The target is a phosphoribosyltransferase domain-containing protein from Limnobacter.

Target sequence: MICCDYSAPFDQWITRLKYGKAHGMAKFLGHWLGLKTQETTHLLPDLLIPVPCSNTKLKQRGYNQAALIARHAGRVLKRPVYTDWLIKTSEASAQAELGREARLQNLLGAFQTTRPMPSNTRIGLVDDVITTGATLQSCVAALEKAGADSIVLMAVCRTPE

Starting nanobody, numbered sequentially like the target: QVQLVESGGGLVQAGGSLRLSCAASGYTDSIVRMGWYRQAPGKERELVAGIGILTGRTYYADSVKGRFTISRDNAKNTVYLQMNSLKPEDTAVYYCAADSVRLPFGPYWGQGTQVTVSS

Backbone model:
């Protein structure tokens, strides 16, 4: 589910969460995402999985922004949130001039799961801000390989193109 | 934006076959999943079959396994649902759906195509 374009005031709110360590903003944005999801779809997720952040961003911020948002959205939706079912791999290729097949393999291998996904379950994949969607494509691929039947995409904002 | 156009529905005798098509247009490069849902009168819309665009992984509801096959023609941005051994309980409006990793995520829905299976 979609909330808004990444413009005022949401661009400032996301910036505060991303760089300002404003955990209260995560509560607000997560609550809003949960309410928006209820309003816009009758195919509600049964559980939420946040997009993992990089170790570098975790060191900078001290928290995973998407995970905080997902926890508050989960309270609104009354759905469990699993922050450890999806992880980034350490095997990402550094080759910049890969052919199409090699780029596809890098995308397919960027994330992995720590367990099989439950059957007959709608998984809400939660991110904070969308740019190109490559991260979401990689996360969806990992969830599908782990047996996900249905995936609902959820994000607070997108960057303007 | 993604636009979906279904075709191939109709009236068929029990035991018969139909092939549904769903053509996607617009920002199709961002589509990550496509699938078919159905909604019978008085029932909620349910997922029938799905396909991951990147992985090729397919999903089928238990009620249709072994009878329905989802496939995709990447060059045409088209997804097909081959429906064999049709039963009266398969009667429903069938909707194509697509999820995009670019906003708006979707699901994007087609207009729906009626499938009616007579006894």

Every structure and binding call here is computed, and none is measured.

The first design is Thr55Ala/Ser100Thr. In the binder's CDR2, Thr55 rests against target Ala141 and hydrogen-bonds to Glu144, while Ser100 in CDR3 grazes Leu153. Predicted call: much worse. No reliable binding pose emerges. Alanine lacks the hydroxyl that engages Glu144, a plausible cost, though either replacement could be responsible.

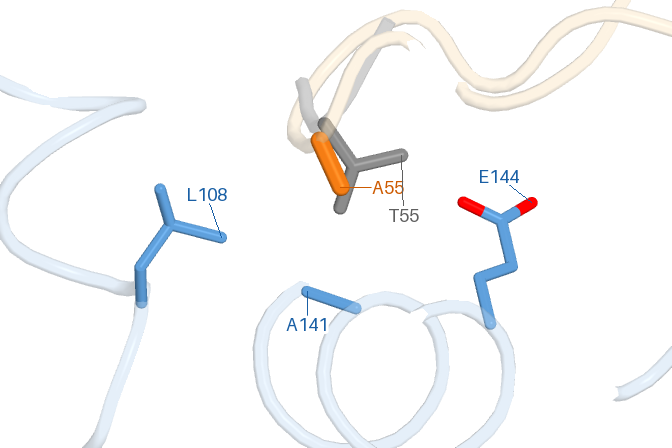
Thr55Ala near target Leu108, Ala141 and Glu144, with the old side chain gray, the new one orange and the target blue. Throughout, dashed lines are the polar contacts of just the one model drawn; the text follows the consensus of the predictions, so the two can differ.

Next comes Val32Ile/Leu54Met. Val32 in CDR1 lies against target Gln137 and Val140, and Leu54 in CDR2 against target Leu104, Leu107 and Leu108. Introduced into this binder, the pair is a setback for predicted binding. Ile32 keeps the same partners, while Met54 trades Leu107 for Gln137. Flexible methionine may suit this leucine patch less well than a branched side chain.

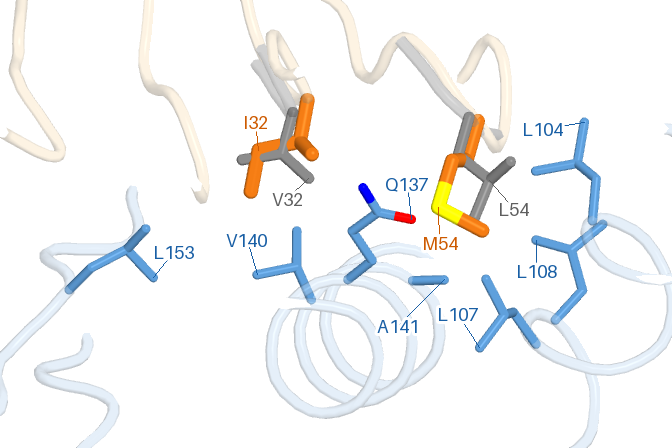
Val32Ile/Leu54Met with target Leu104, Leu107, Leu108, Gln137 and Val140.

Arg33Tyr/Asp99Phe introduces two aromatic rings. Arg33 in CDR1 contacts target Val140 and Ile151, forms a salt bridge with Glu144 and hydrogen-bonds to the Asp149 backbone. Asp99 in CDR3 only brushes Ile151. After these replacements, modelled affinity is far lower, and the complex cannot be placed with confidence. Two rings may be too bulky so close to Ile151.

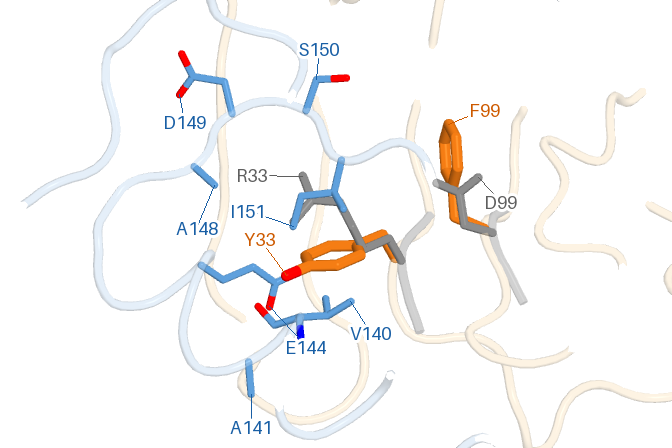
Arg33Tyr/Asp99Phe laid onto the earlier design's pose, near target Val140, Glu144, Asp149 and Ile151.

Thr55Ser/Asp99Gly revisits the threonine bonded to target Glu144 and the aspartate beside Ile151. Computed call: worse. Ser55 keeps the hydrogen bond, but Gly99 has no stable partner and the pose shifts. Binder Asp29 gains a salt bridge to target Arg103, while binder Arg33 loses several contacts. Glycine may loosen the base of CDR3, so preserving the hydroxyl at 55 is not enough.

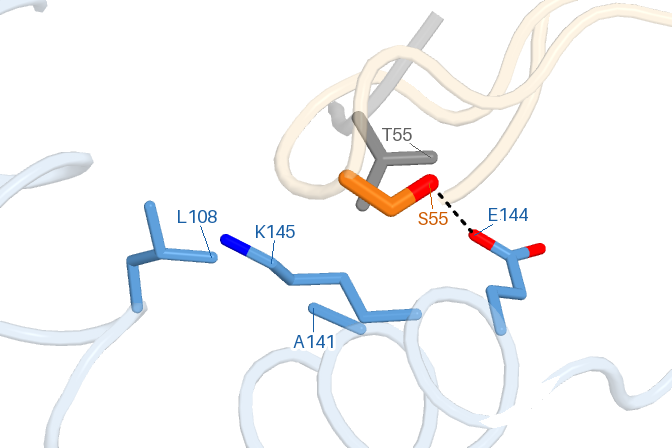
Thr55Ser with target Leu108, Ala141, Glu144 and Lys145.

Val101Leu/Leu103Asp alters CDR3, where Val101 sits on target Gly133, Leu136 and Gln137, and Leu103 leans on Arg158. In this binder, the pair is predicted to be roughly neutral. Leu101 retains Gly133 and Leu136, and Asp103 merely skims target Ile2. Binder Arg102 gains contacts with Arg158 and Glu161 as binder Phe105 sheds several hydrophobic ones, so gains and losses may cancel.

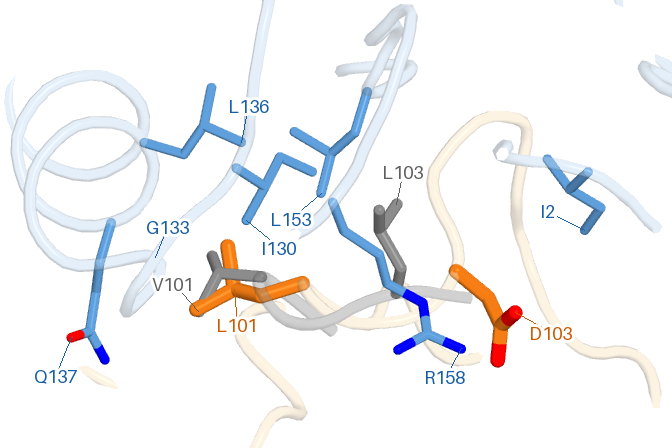
Val101Leu/Leu103Asp with target Ile2, Gly133, Leu136, Gln137 and Arg158.

Arg33Gln/Leu103Gly removes the salt bridge to target Glu144 and the leucine resting on Arg158. With this pair, expected affinity is higher. Gln33 hydrogen-bonds to the backbone of target Ile151, and Gly103 uses its own backbone to bond with Arg158. Binder Arg57 also gains a salt bridge to Asp149. The smaller residues may let the loops settle into better polar contacts, though their shares cannot be separated. This design becomes the incumbent.

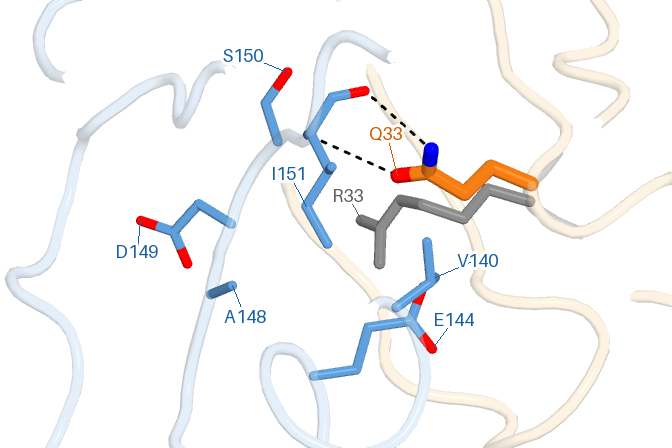
Arg33Gln with target Val140, Glu144, Asp149 and Ile151.

On that background, Gln33Arg/Val101Pro replaces the glutamine bonded to target Ile151 and the valine over Gly133, Leu136 and Gln137. Predicted call: worse. Arg33 recovers its former contacts, and Pro101 reaches Ile130 and Leu153, but binder Arg57 loses its salt bridge to Asp149. The two arginines may compete for this acidic region, or proline may constrain CDR3.

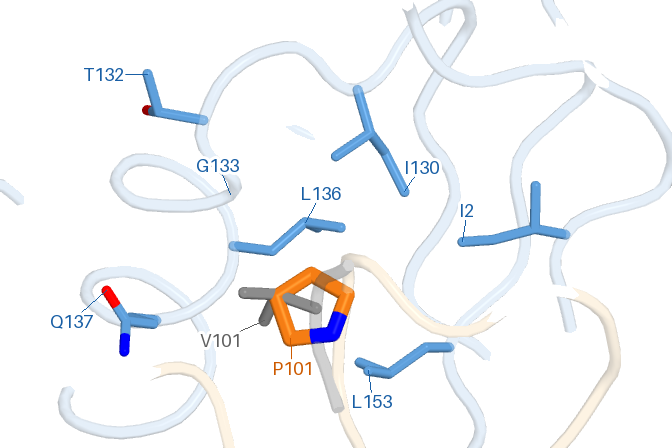
Val101Pro with target Ile130, Gly133, Leu136, Gln137 and Leu153.

Arg102Gln/Gly103Ser changes two CDR3 residues whose backbones bond to target Arg158. Arg102 also forms a salt bridge with Glu161 and bonds to the Thr131 and Thr159 backbones. Introduced into the incumbent, the pair sets computed binding back. Gln102 makes just a hydrogen bond to the Thr132 backbone, and Ser103 grazes Met1. Losing this polar network probably accounts for the decline.

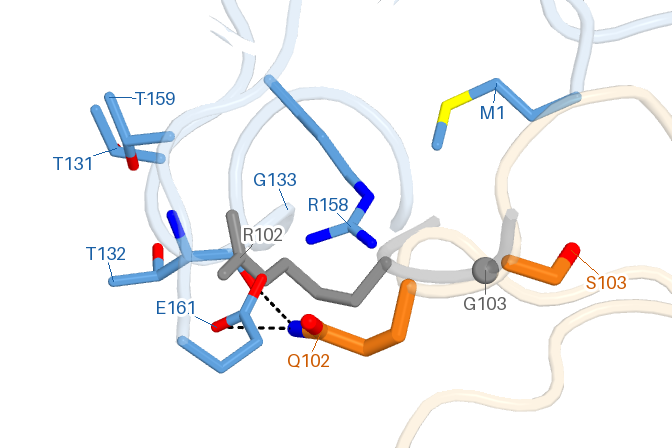
Arg102Gln/Gly103Ser with target Met1, Thr131, Thr132, Arg158, Thr159 and Glu161.

Val101His/Gly106Tyr enlarges two CDR3 residues, the valine against target Gly133, Leu136 and Gln137 and a glycine lightly touching Met1 and Ile2. Afterward, predicted affinity is much lower, with no dependable pose. The rings may crowd the interface, or the loop may need glycine's flexibility.

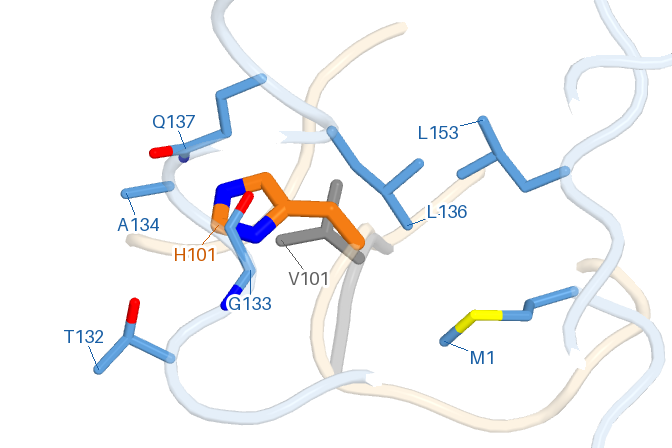
Val101His laid onto the earlier design's pose, near target Gly133, Leu136 and Gln137.

In Tyr27Pro/Tyr59Leu, the CDR1 tyrosine has no lasting target contact, and the CDR2 tyrosine lies against target Asp149. Modelled call: much worse. Pro27 also stays clear of the target, and Leu59 still meets Asp149, so the local contacts explain little. More distant contacts vanish, including binder Trp109 with target His42, perhaps because proline reshapes CDR1 and disturbs the fit.

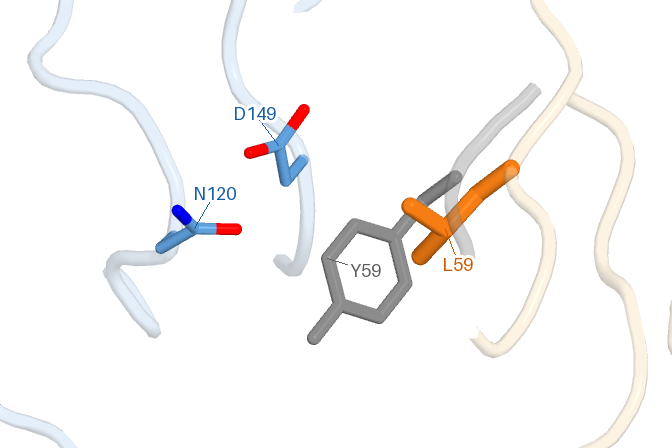
Tyr59Leu with target Asn120 and Asp149.

Ser100Ile/Pro104Arg changes two CDR3 residues at the fringe of the interface. Both skim target Met1, with the serine also near Leu153 and the proline near Arg158. In the incumbent, the pair is a large setback for predicted binding. Ile100 still just reaches Leu153, Arg104 finds no steady partner, and binder Arg102 loses several contacts. A second positive charge near target Arg158 may displace the loop, or position 100 may resist branching.

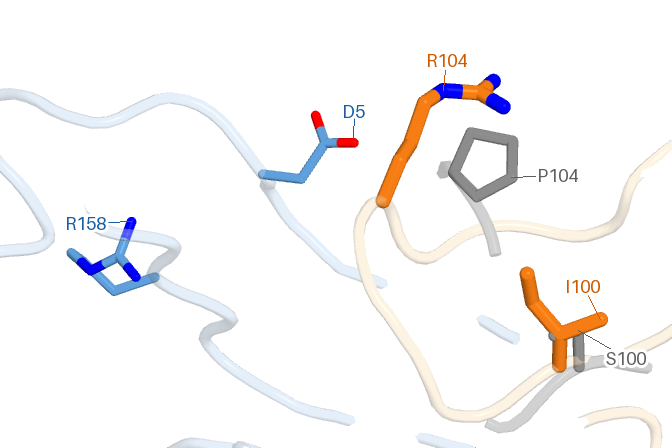
Ser100Ile/Pro104Arg with target Asp5 and Arg158.

Val101Gly/Phe105Thr strips hydrophobic bulk from CDR3, affecting the valine on target Gly133, Leu136 and Gln137 and the phenylalanine on Ile2, Cys3 and Lys36. After these replacements, computed affinity is far lower and no convincing pose remains. The loop probably needs at least one of these anchors.

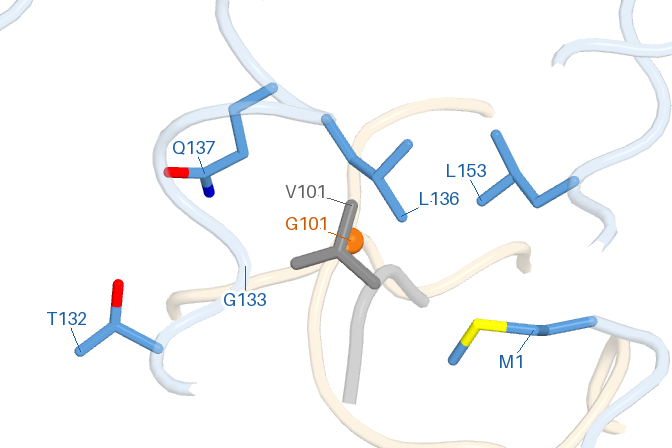
Val101Gly laid onto the earlier design's pose, near target Gly133, Leu136 and Gln137.

Leu54Ile/Pro104Leu replaces the CDR2 leucine, now against target Leu104 and Gln137, and the CDR3 proline that brushes Met1 and Arg158. Predicted call: better. Ile54 contacts Gln137 and Ala141, and the binder's new Leu104 nestles against target Ile2, Cys4 and Arg158. This added nonpolar packing plausibly outweighs the loss of binder Gly103's hydrogen bond and some Phe105 contacts, although Ile54 may contribute too. Both replacements enter the incumbent.

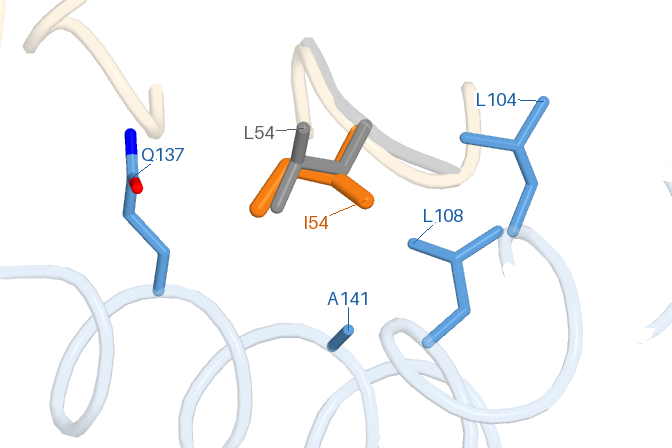
Leu54Ile with target Leu104, Leu108, Gln137 and Ala141.

Thr58Ala/Val101Thr pairs a CDR2 position lacking stable target contact with the valine on target Gly133, Leu136 and Gln137. Introduced into the incumbent, it improves modelled binding. Ala58 remains off the interface, and Thr101 keeps Gly133 and Leu136 with a valine-like shape. Binder Val32 now reaches target Leu153, and Gln33 adds hydrogen bonds to Glu144 and the Asp149 backbone. A subtle reseating may explain the gain, which belongs to the pair. Both are carried forward.

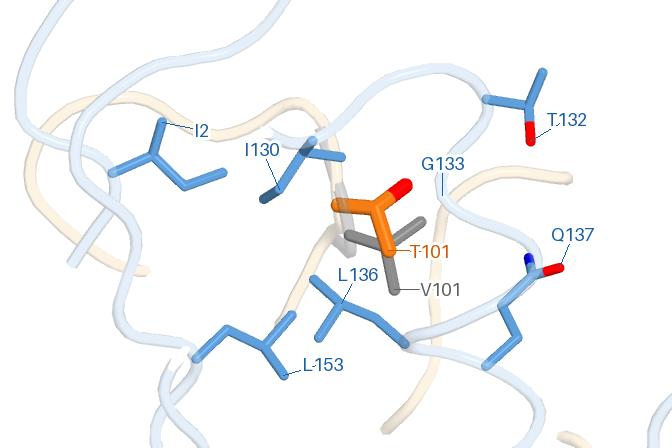
Val101Thr with target Gly133, Leu136, Gln137 and Leu153.

Tyr27Gln/Arg102Lys alters two residues that now meet target Glu161, the tyrosine by packing and the arginine by a salt bridge. The arginine also bonds to Arg158 and Thr159. After the pair, predicted affinity is about the same. Gln27 leaves the target, while Lys102 keeps the backbone bond to Arg158 and bonds to the Glu161 backbone. Retaining a long, positive side chain may be sufficient. The incumbent stays.

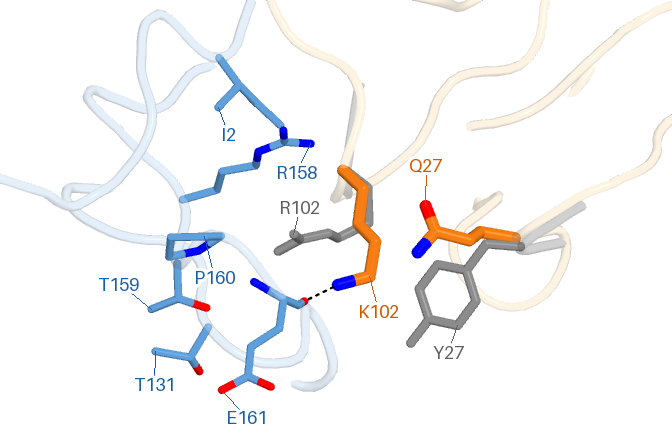
Tyr27Gln/Arg102Lys with target Arg158, Thr159 and Glu161.

The best design carries Gln33, Ile54, Ala58, Thr101, Gly103 and Leu104. It has a confidently modelled interface and is predicted to bind far better than the starting nanobody.

Its sequence is: QVQLVESGGGLVQAGGSLRLSCAASGYTDSIVQMGWYRQAPGKERELVAGIGIITGRAYYADSVKGRFTISRDNAKNTVYLQMNSLKPEDTAVYYCAADSTRGLFGPYWGQGTQVTVSS

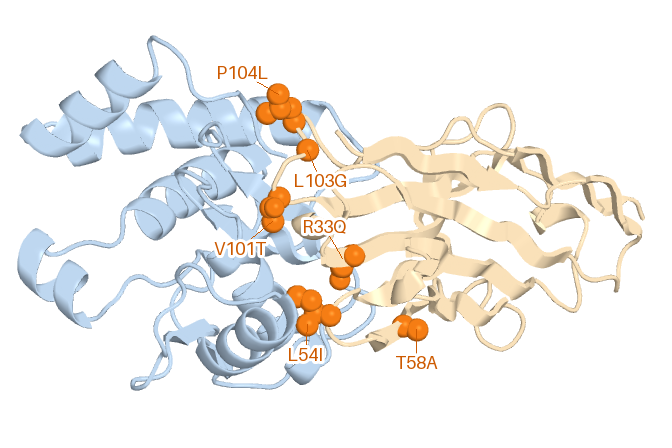
The whole final complex, with the target pale blue, the binder pale orange and side chains that differ from the start as orange spheres.

The predictions favor a binder that combines compact packing with backbone hydrogen bonds, though every preference comes from paired replacements. Along the target's surface from Leu136 to Glu144, they favor binder Val32, Ile54, Thr55 and a modest side chain at 101, such as threonine. Around target Asp149 and Ile151, they favor neutral, polar Gln33 with Arg57 supplying the charge. Near target Arg158 and Glu161, they favor arginine or lysine at binder position 102, followed by Gly103, with hydrophobic Leu104 and Phe105 against the target's N-terminal residues.

Replacements to avoid, since each appears only in designs predicted to be weaker, include rings at binder positions 33, 99, 101 or 106, branching at 100, arginine at 104 and proline at 27. The same caution applies to removing the hydroxyl at 55, the charge at 102 or the hydrophobic bulk at 101 and 105 together.